The starting design was a nanobody set against a DUF4286 family protein from Nocardia, reaching across a helix, a long loop and a strand.

Target sequence: MAQRLLVFATPRAGAEEEYEKWYSEVHIPEMLEIPGVVSAEWHRLVRGGPDDESHLSVFVLAADAEATAVLGELRARSTDGRMTMSPAVDPTHTKITVYEAL

Starting nanobody: QWQLVESGGGLVQAGGSLRLSCTASGFTFSTYHMGWYRQTAGNEREWVAFINGGGKPYYADSVKGRFTISRDNAKNTVYLQMNSLKPEDTAVYYCAAFRVPYDPDDTELYEYWGQGTPVTVSS

Predicted complex (target, then binder):
């Protein structure tokens, strides 16, 4: 039973191009190095309301991976510098959620 | 209660140097990314420099080669060494701490801001 990590985010105003370049060229590859992360797709919002975030990424986790372990590894790598962070990130407009198939 | 306290601002001649410090308390400093931002009257706050928990620095193009950000996790302090200052660097400089929300049960904030320290570079 595979879980998916969904990341809804809007970058800081005026930093959209920087955010998109970093996310696709740096962040997704670094996420795929985390044990249990199988694949990634990321998306721009096409239709939504004013409360919706402009970007969505979907990370598919391995069937035997625990989302809490993947999130713990993400936090550790972010803290120790194995993950490259971008100043374009707006943490107040970043939401990380976990879904699983019914 | 958390704090971010900036110091080291002041008046300096063009071509001179200043070193800003920002000391944190009330949150787990080493897990936060630290940054410096600046703001002039009537304008939006502008990112200057950023340093992650592991010490990797990033700079805005306007300050590359002149400014150096560093951190000392044992002292809960981030620094901004500003060299070759120009009148255009005149602003209020803010220290900020942020992290991505990895755990919804976390009681620490995702973003903290200092009150700012003014820097004036005269020609």
């Amino acid at each position: 039973m595979a879980q998916r990590l969904l990341v809804f985010a809007t970058p800081r105003a005026g930093a959209e191009e920087e955010y998109e370049k970093w996310y696709s060229e740096v962040h997704i590859p670094e996420m795929l190095e985390i044990p249990g992360v199988v694949s990634a797709e990321w998306h721009r919002l096409v239709r939504g309301g004013p409360d919706d975030e402009s970007h969505l990424s979907v990370f598919v986790l391995a069937a035997d991976a625990e989302a809490t372990a993947v999130l713990g590894e993400l936090r550790a790598r972010s803290t120790d510098g194995r993950m490259t962070m971008s100043p374009a990130v707006d943490p107040t407009h970043t939401k990380i959620t976990v879904y699983e198939a019914l | 209660q958390w704090q971010l306290v900036e110091s080291g601002g002041g008046l300096v001649q063009a071509g001179g140097s200043l070193r800003l410090s920002c000391t944190a308390s009330g949150f787990t400093f080493s897990t936060y990314h630290m940054g410096w931002y600046r703001q002039t009257a009537g304008n939006e706050r502008e990112w200057v420099a950023f340093i992650n928990g592991g010490g990797k620095p990033y700079y805005a193009d306007s300050v590359k080669g002149r400014f150096t950000i560093s951190r000392d996790n044992a002292k809960n302090t981030v620094y901004l060494q500003m060299n070759s200052l120009k009148p255009e660097d005149t602003a209020v400089y803010y220290c900020a701490a942020f992290r991505v929300p990895y755990d919804p049960d976390d009681t620490e904030l995702y973003e903290y801001w200092g009150q700012g320290t003014p820097v004036t570079v005269s020609s």

All structures and binding changes here were computed rather than measured. Numbering runs sequentially along each chain and follows no antibody scheme.

In the binder's CDR1, His33 hydrogen-bonded to target Ser78 and lay against Met85. In CDR2, Phe50 also met Met85, Tyr58 rested on target Thr84, and Gly54 shared a backbone hydrogen bond with target Thr79. Framework Trp47 covered target Pro87. In CDR3, Phe98 sat on target Pro91, Pro101 on Thr94 and Tyr102 on the helix, while Glu111 formed a salt bridge with target Arg12. Each step altered the incumbent, the best design so far, and was compared with it.

The first step, T31I with H33N and G53Y, seemed to hurt predicted binding. It replaced His33 and enlarged Thr31 and Gly53, which had only grazed target Thr79. The variant could not be placed reliably, so no single change could be blamed.

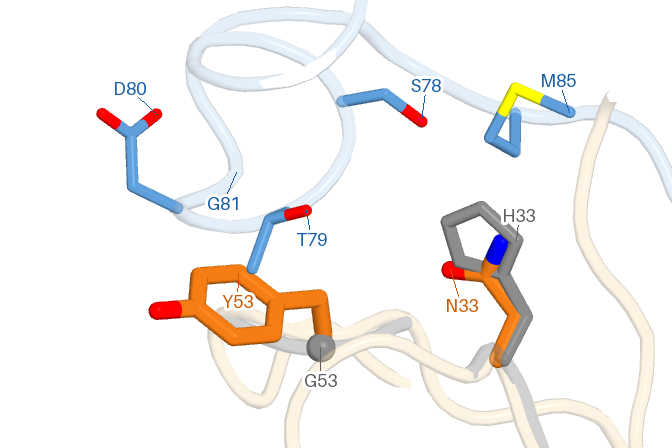
H33N and G53Y (old side chains gray, new orange) overlaid on the earlier pose, with target Ser78, Thr79 and Met85 in blue. Each close-up shows one of several predicted models, with close polar atoms joined by dashes; the text goes by what most predictions agree on, which may be fewer bonds.

The N52S, G53F, G54N variant appeared in the model to bind less strongly than the incumbent. Its pose was uncertain, but this CDR2 turn had run close to target Thr79, where losing both glycines may have crowded or strained it.

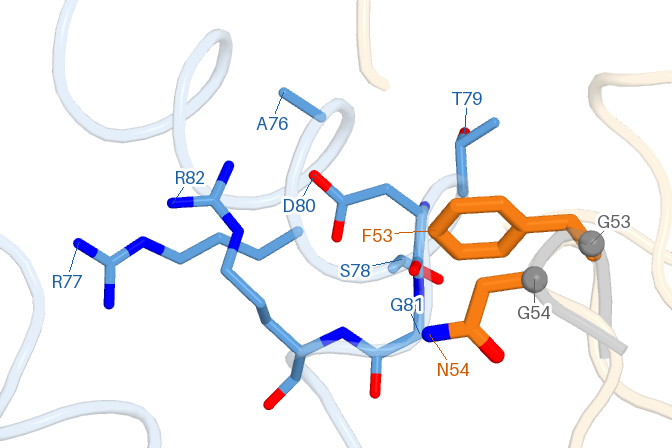
G53F and G54N on the earlier pose, near target Ser78, Thr79 and Asp80.

The H33F, G53R variant was predicted to lose affinity. Phenylalanine cannot reproduce histidine's hydrogen bond to target Ser78, and arginine needs far more room than glycine. Without a dependable structure, both explanations remained conjecture.

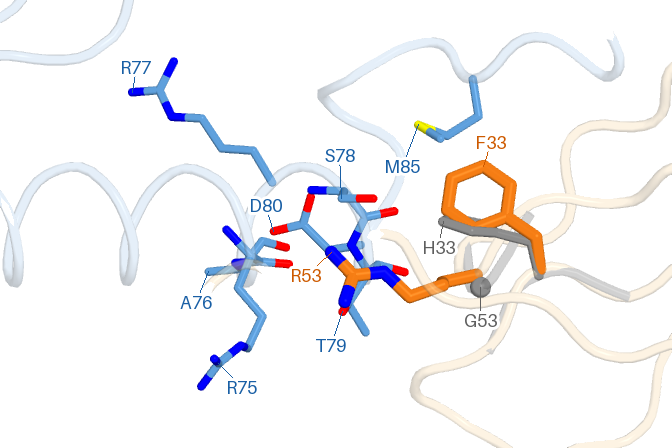
H33F and G53R on the earlier pose, near target Ser78, Thr79 and Met85.

Y58T with P101T weakened modelled binding. Threonines may have replaced the rings against target Thr84 and Thr94 poorly, although the new contacts were unresolved.

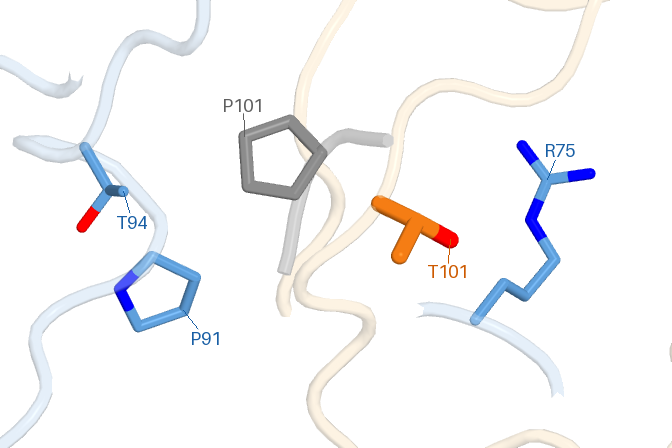
P101T on the earlier pose, with target Arg75, Pro91 and Thr94.

H33Y alone, set against the incumbent, was computed to be weaker. A larger ring may not have fitted beside target Ser78 and Met85 in this background, but no clear pose emerged.

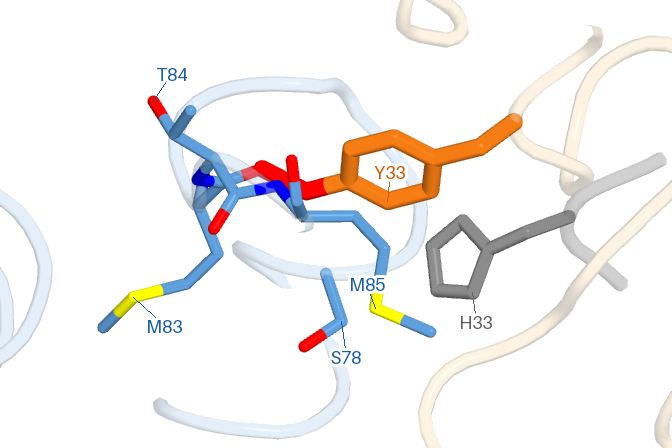
H33Y with target Ser78, Met83, Thr84 and Met85.

For V100Q, the predicted effect on binding was a decrease. Val100 in CDR3 had lightly brushed target Met85, Thr94 and Ile96. Glutamine's placement was uncertain, though a polar amide would plausibly suit that largely nonpolar patch poorly.

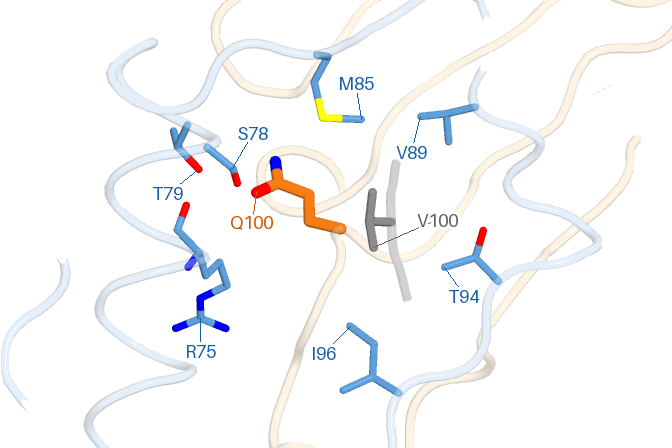
V100Q with target Met85, Val89, Thr94 and Ile96.

Combining G53Y, G54N and P101N looked harmful to computed binding. The glycines by target Thr79 and the proline on target Thr94 went together, and no trustworthy pose showed which loss mattered.

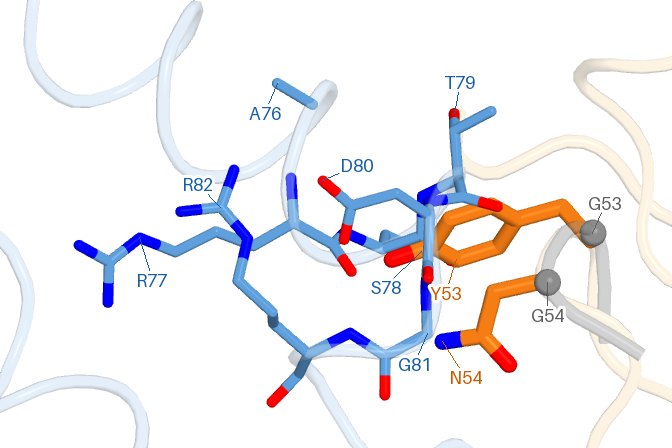
G53Y and G54N on the earlier pose, near target Ser78, Thr79 and Asp80.

The T31H variant seemed, by prediction, to bind less tightly than the incumbent. Thr31 had scarcely reached target Thr79 and the histidine could not be located with confidence, so the contacts did not explain this result.

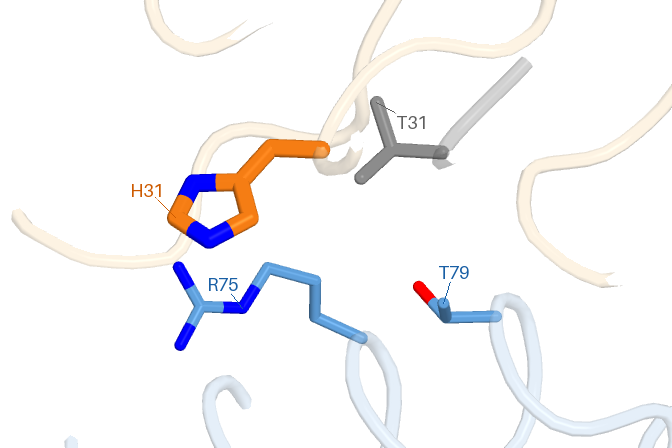
T31H with target Arg75 and Thr79.

The Y102L variant was expected to gain affinity, and became the incumbent. Leucine kept tyrosine's contacts with target Leu74 and Arg75 but gave up Ile96 and the hydrogen bond to Ser78. Meanwhile binder Val100 settled onto target Met85, suggesting that better packing nearby outweighed the lost bond.

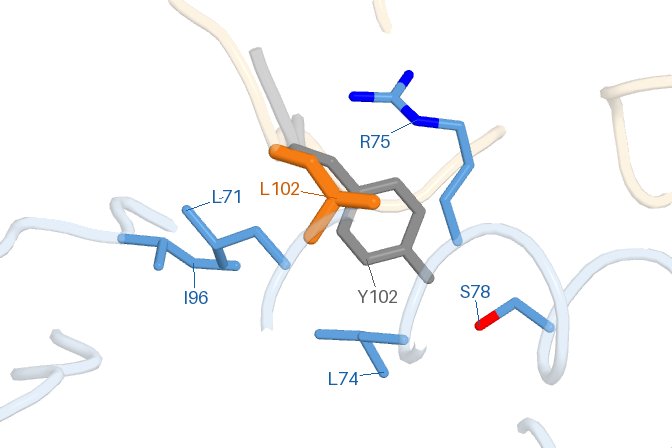
Y102L with target Leu74, Arg75, Ser78 and Ile96.

H33N weakened predicted binding. His33 still lay against target Ser78 and Met85, and the smaller asparagine perhaps covered them less well, although its pose was unsettled.

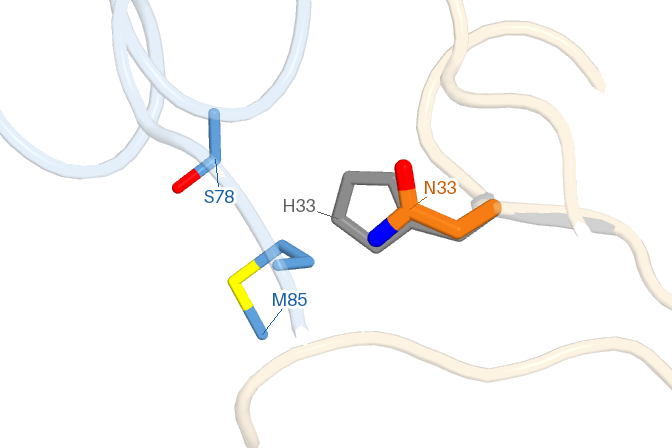
H33N on the earlier pose, with target Ser78 and Met85.

Compared with the incumbent, R99M came out far weaker in the model. Arg99 in CDR3 had sat near target Arg75, so removing a like charge might have looked helpful. The variant lacked a reliable pose, and the old contacts did not account for the loss.

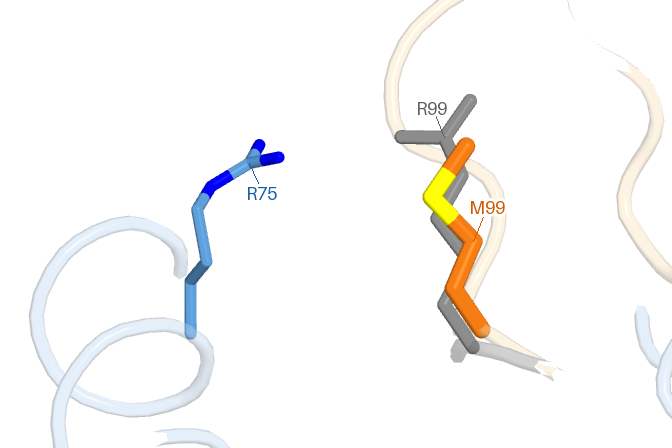
R99M on the earlier pose, with target Arg75.

For Y58R, R99Y and D103S together, the computed result was a large drop in binding. The step replaced the ring on target Thr84 and both charged residues near target Arg75. No firm structure was available to separate those effects.

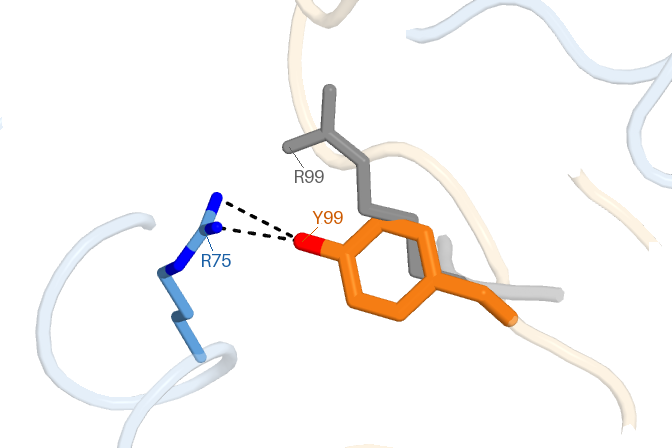
R99Y with target Arg75.

Y58Q with V100Y seemed to help predicted binding, and both were carried forward. Gln58 traded packing on target Thr84 for a hydrogen bond to the Met85 backbone. Tyr100 extended valine's contact with Met85 to target Ser78, while binder Glu111 slipped off target Pro91. Either the amide's bond or the ring's broader surface could have supplied the gain.

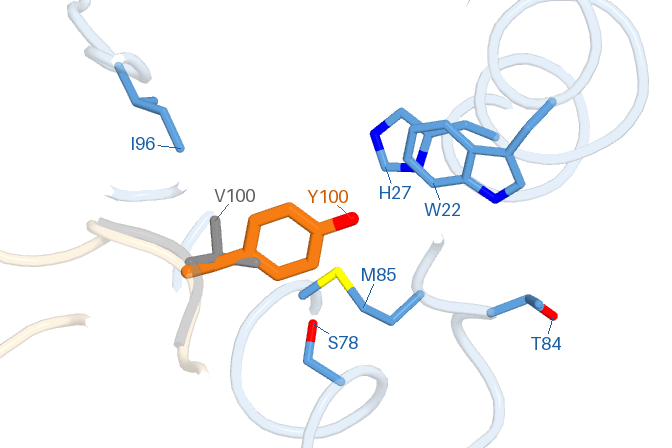
V100Y with target Trp22, His27, Ser78 and Met85.

The F50V, G53I, P101K variant appeared in the model to bind far less strongly than the incumbent. It shrank the side chain on target Met85, added bulk beside Thr79 and put a charge where proline had met Thr94. Any of these might have hurt, and the new arrangement was unresolved.

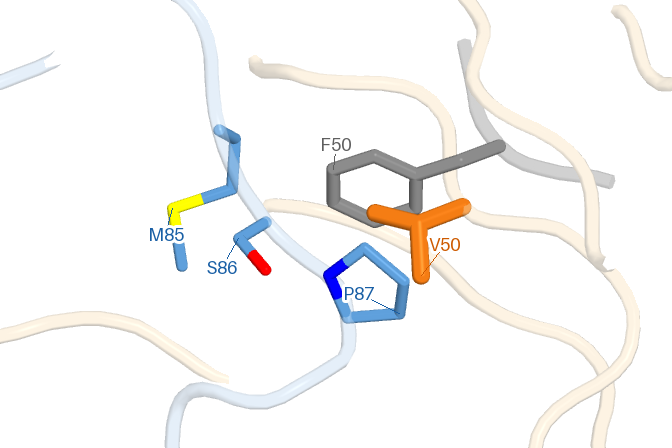
F50V with target Met85, Ser86 and Pro87.

The reversion L102Y was predicted to lose affinity. Binder Tyr102 and His33 both regained hydrogen bonds to target Ser78, and Tyr100 reached target Val89. These added contacts did not explain the loss, but the result agreed with the earlier preference for leucine.

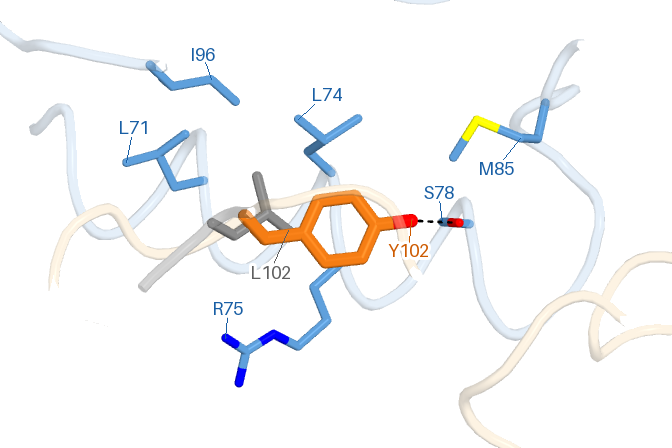
L102Y with target Leu74, Arg75, Ser78 and Met85.

R99Y with Y110E weakened computed binding. Tyr99 lay against target Arg75 and hydrogen-bonded to it, binder Asp106 gained a salt bridge there, and Tyr100 met target Val89. However, binder His33 left target Ser78, and Glu110 in CDR3 replaced a ring on target Pro91 while also touching Thr92. A carboxylate against nonpolar proline may have cost more than the new contacts returned.

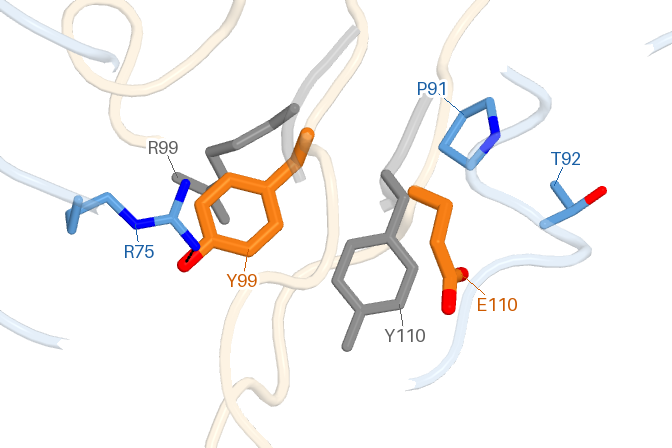
R99Y and Y110E with target Arg75, Pro91 and Thr92.

Against the incumbent, K56R, L102Y and Y110L together were modelled as stronger, and all were kept. Lys56 in CDR2 had only skimmed target Thr84, whereas arginine's broad guanidinium group allowed hydrogen bonds to both Thr84 and the Gly81 backbone. Leu110 stayed on target Pro91, Tyr102 bonded to Ser78 again, and Tyr100 added target Val89 and Thr94. Since L102Y alone had lost, the gain probably depended on one or both of its companions.

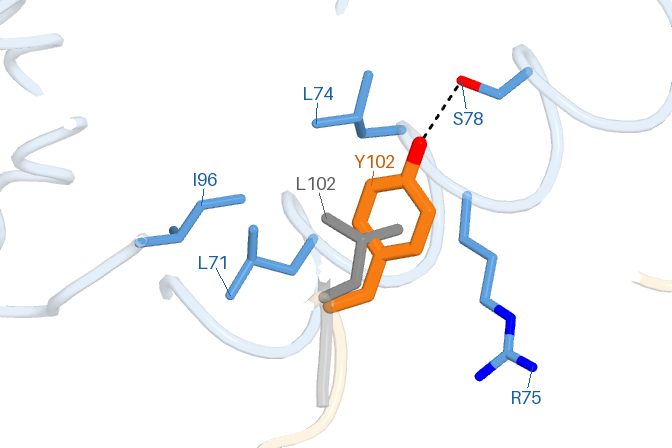
L102Y with target Leu71, Leu74, Arg75 and Ser78.

For H33Y, N52S and F98L, the predicted effect was a large increase in binding, giving a new incumbent. Tyr33 kept histidine's packing and reached the backbone of target Ser78 and Met83 with hydrogen bonds. Ser52 bonded to the backbone of target Thr79, which asparagine had merely approached. Leu98 took over phenylalanine's place on target Pro91, and binder Pro101 gained target Ile96. H33Y had lost alone and N52S had lost in other company, so the benefit seemed to depend on the surrounding residues. Perhaps smaller neighbours made room for the tyrosine.

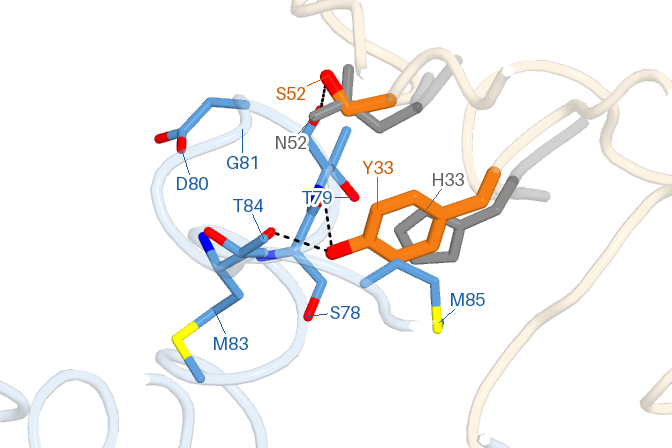
H33Y and N52S with target Ser78, Thr79, Met83 and Met85.

R99K with Y100F and L110I seemed to hurt predicted binding badly. Arg99 had been near target Arg75, Tyr100 on Met85 and Val89, and Leu110 on Pro91 and Thr92. Even conservative changes alter shape and hydrogen bonding, but without a credible pose the cause stayed open.

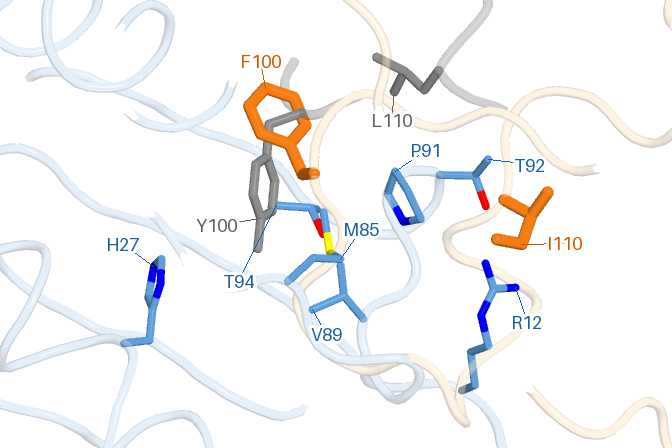
Y100F and L110I on the earlier pose, with target Met85, Val89, Pro91 and Thr92.

The best design overall carried H33Y, N52S, K56R, Y58Q, F98L, V100Y and Y110L, with position 102 back at tyrosine. Its interface was modelled with confidence, and its predicted binding was far better than that of the start.

Final nanobody: QWQLVESGGGLVQAGGSLRLSCTASGFTFSTYYMGWYRQTAGNEREWVAFISGGGRPQYADSVKGRFTISRDNAKNTVYLQMNSLKPEDTAVYYCAALRYPYDPDDTELLEYWGQGTPVTVSS

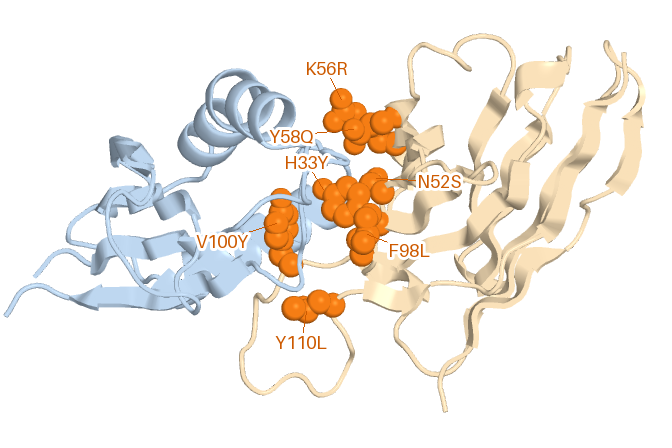
The final complex, with the target pale blue, the binder pale orange and side chains differing from the start as orange spheres.

The predictions favored a binder that surrounded target Met85 with aromatic rings, here Tyr33, Phe50 and Tyr100. They also favored hydrogen bonds to the target's backbone from Ser78 to Met85, supplied by Tyr33, a small Ser52, the glycines at 53 and 54, and the longer polar Arg56 and Gln58. Nonpolar surfaces covered much of the rest: binder Trp47 on target Pro87, Leu98 and Leu110 on Pro91, and Pro101 on Thr94 and Ile96. Binder position 102 took leucine or tyrosine against the helix, with leucine preferred when compared alone, and Glu111 kept its salt bridge to target Arg12.

The predictions disfavored glutamine at binder position 100, asparagine at 33 and histidine at 31. Every variant that enlarged Gly53 or Gly54, or replaced Pro101 or Arg99, also lost, though mostly alongside other changes. Neither removing a like charge nor adding hydrogen bonds guaranteed a predicted gain, and tyrosine at 33 was favored only with other changes around it.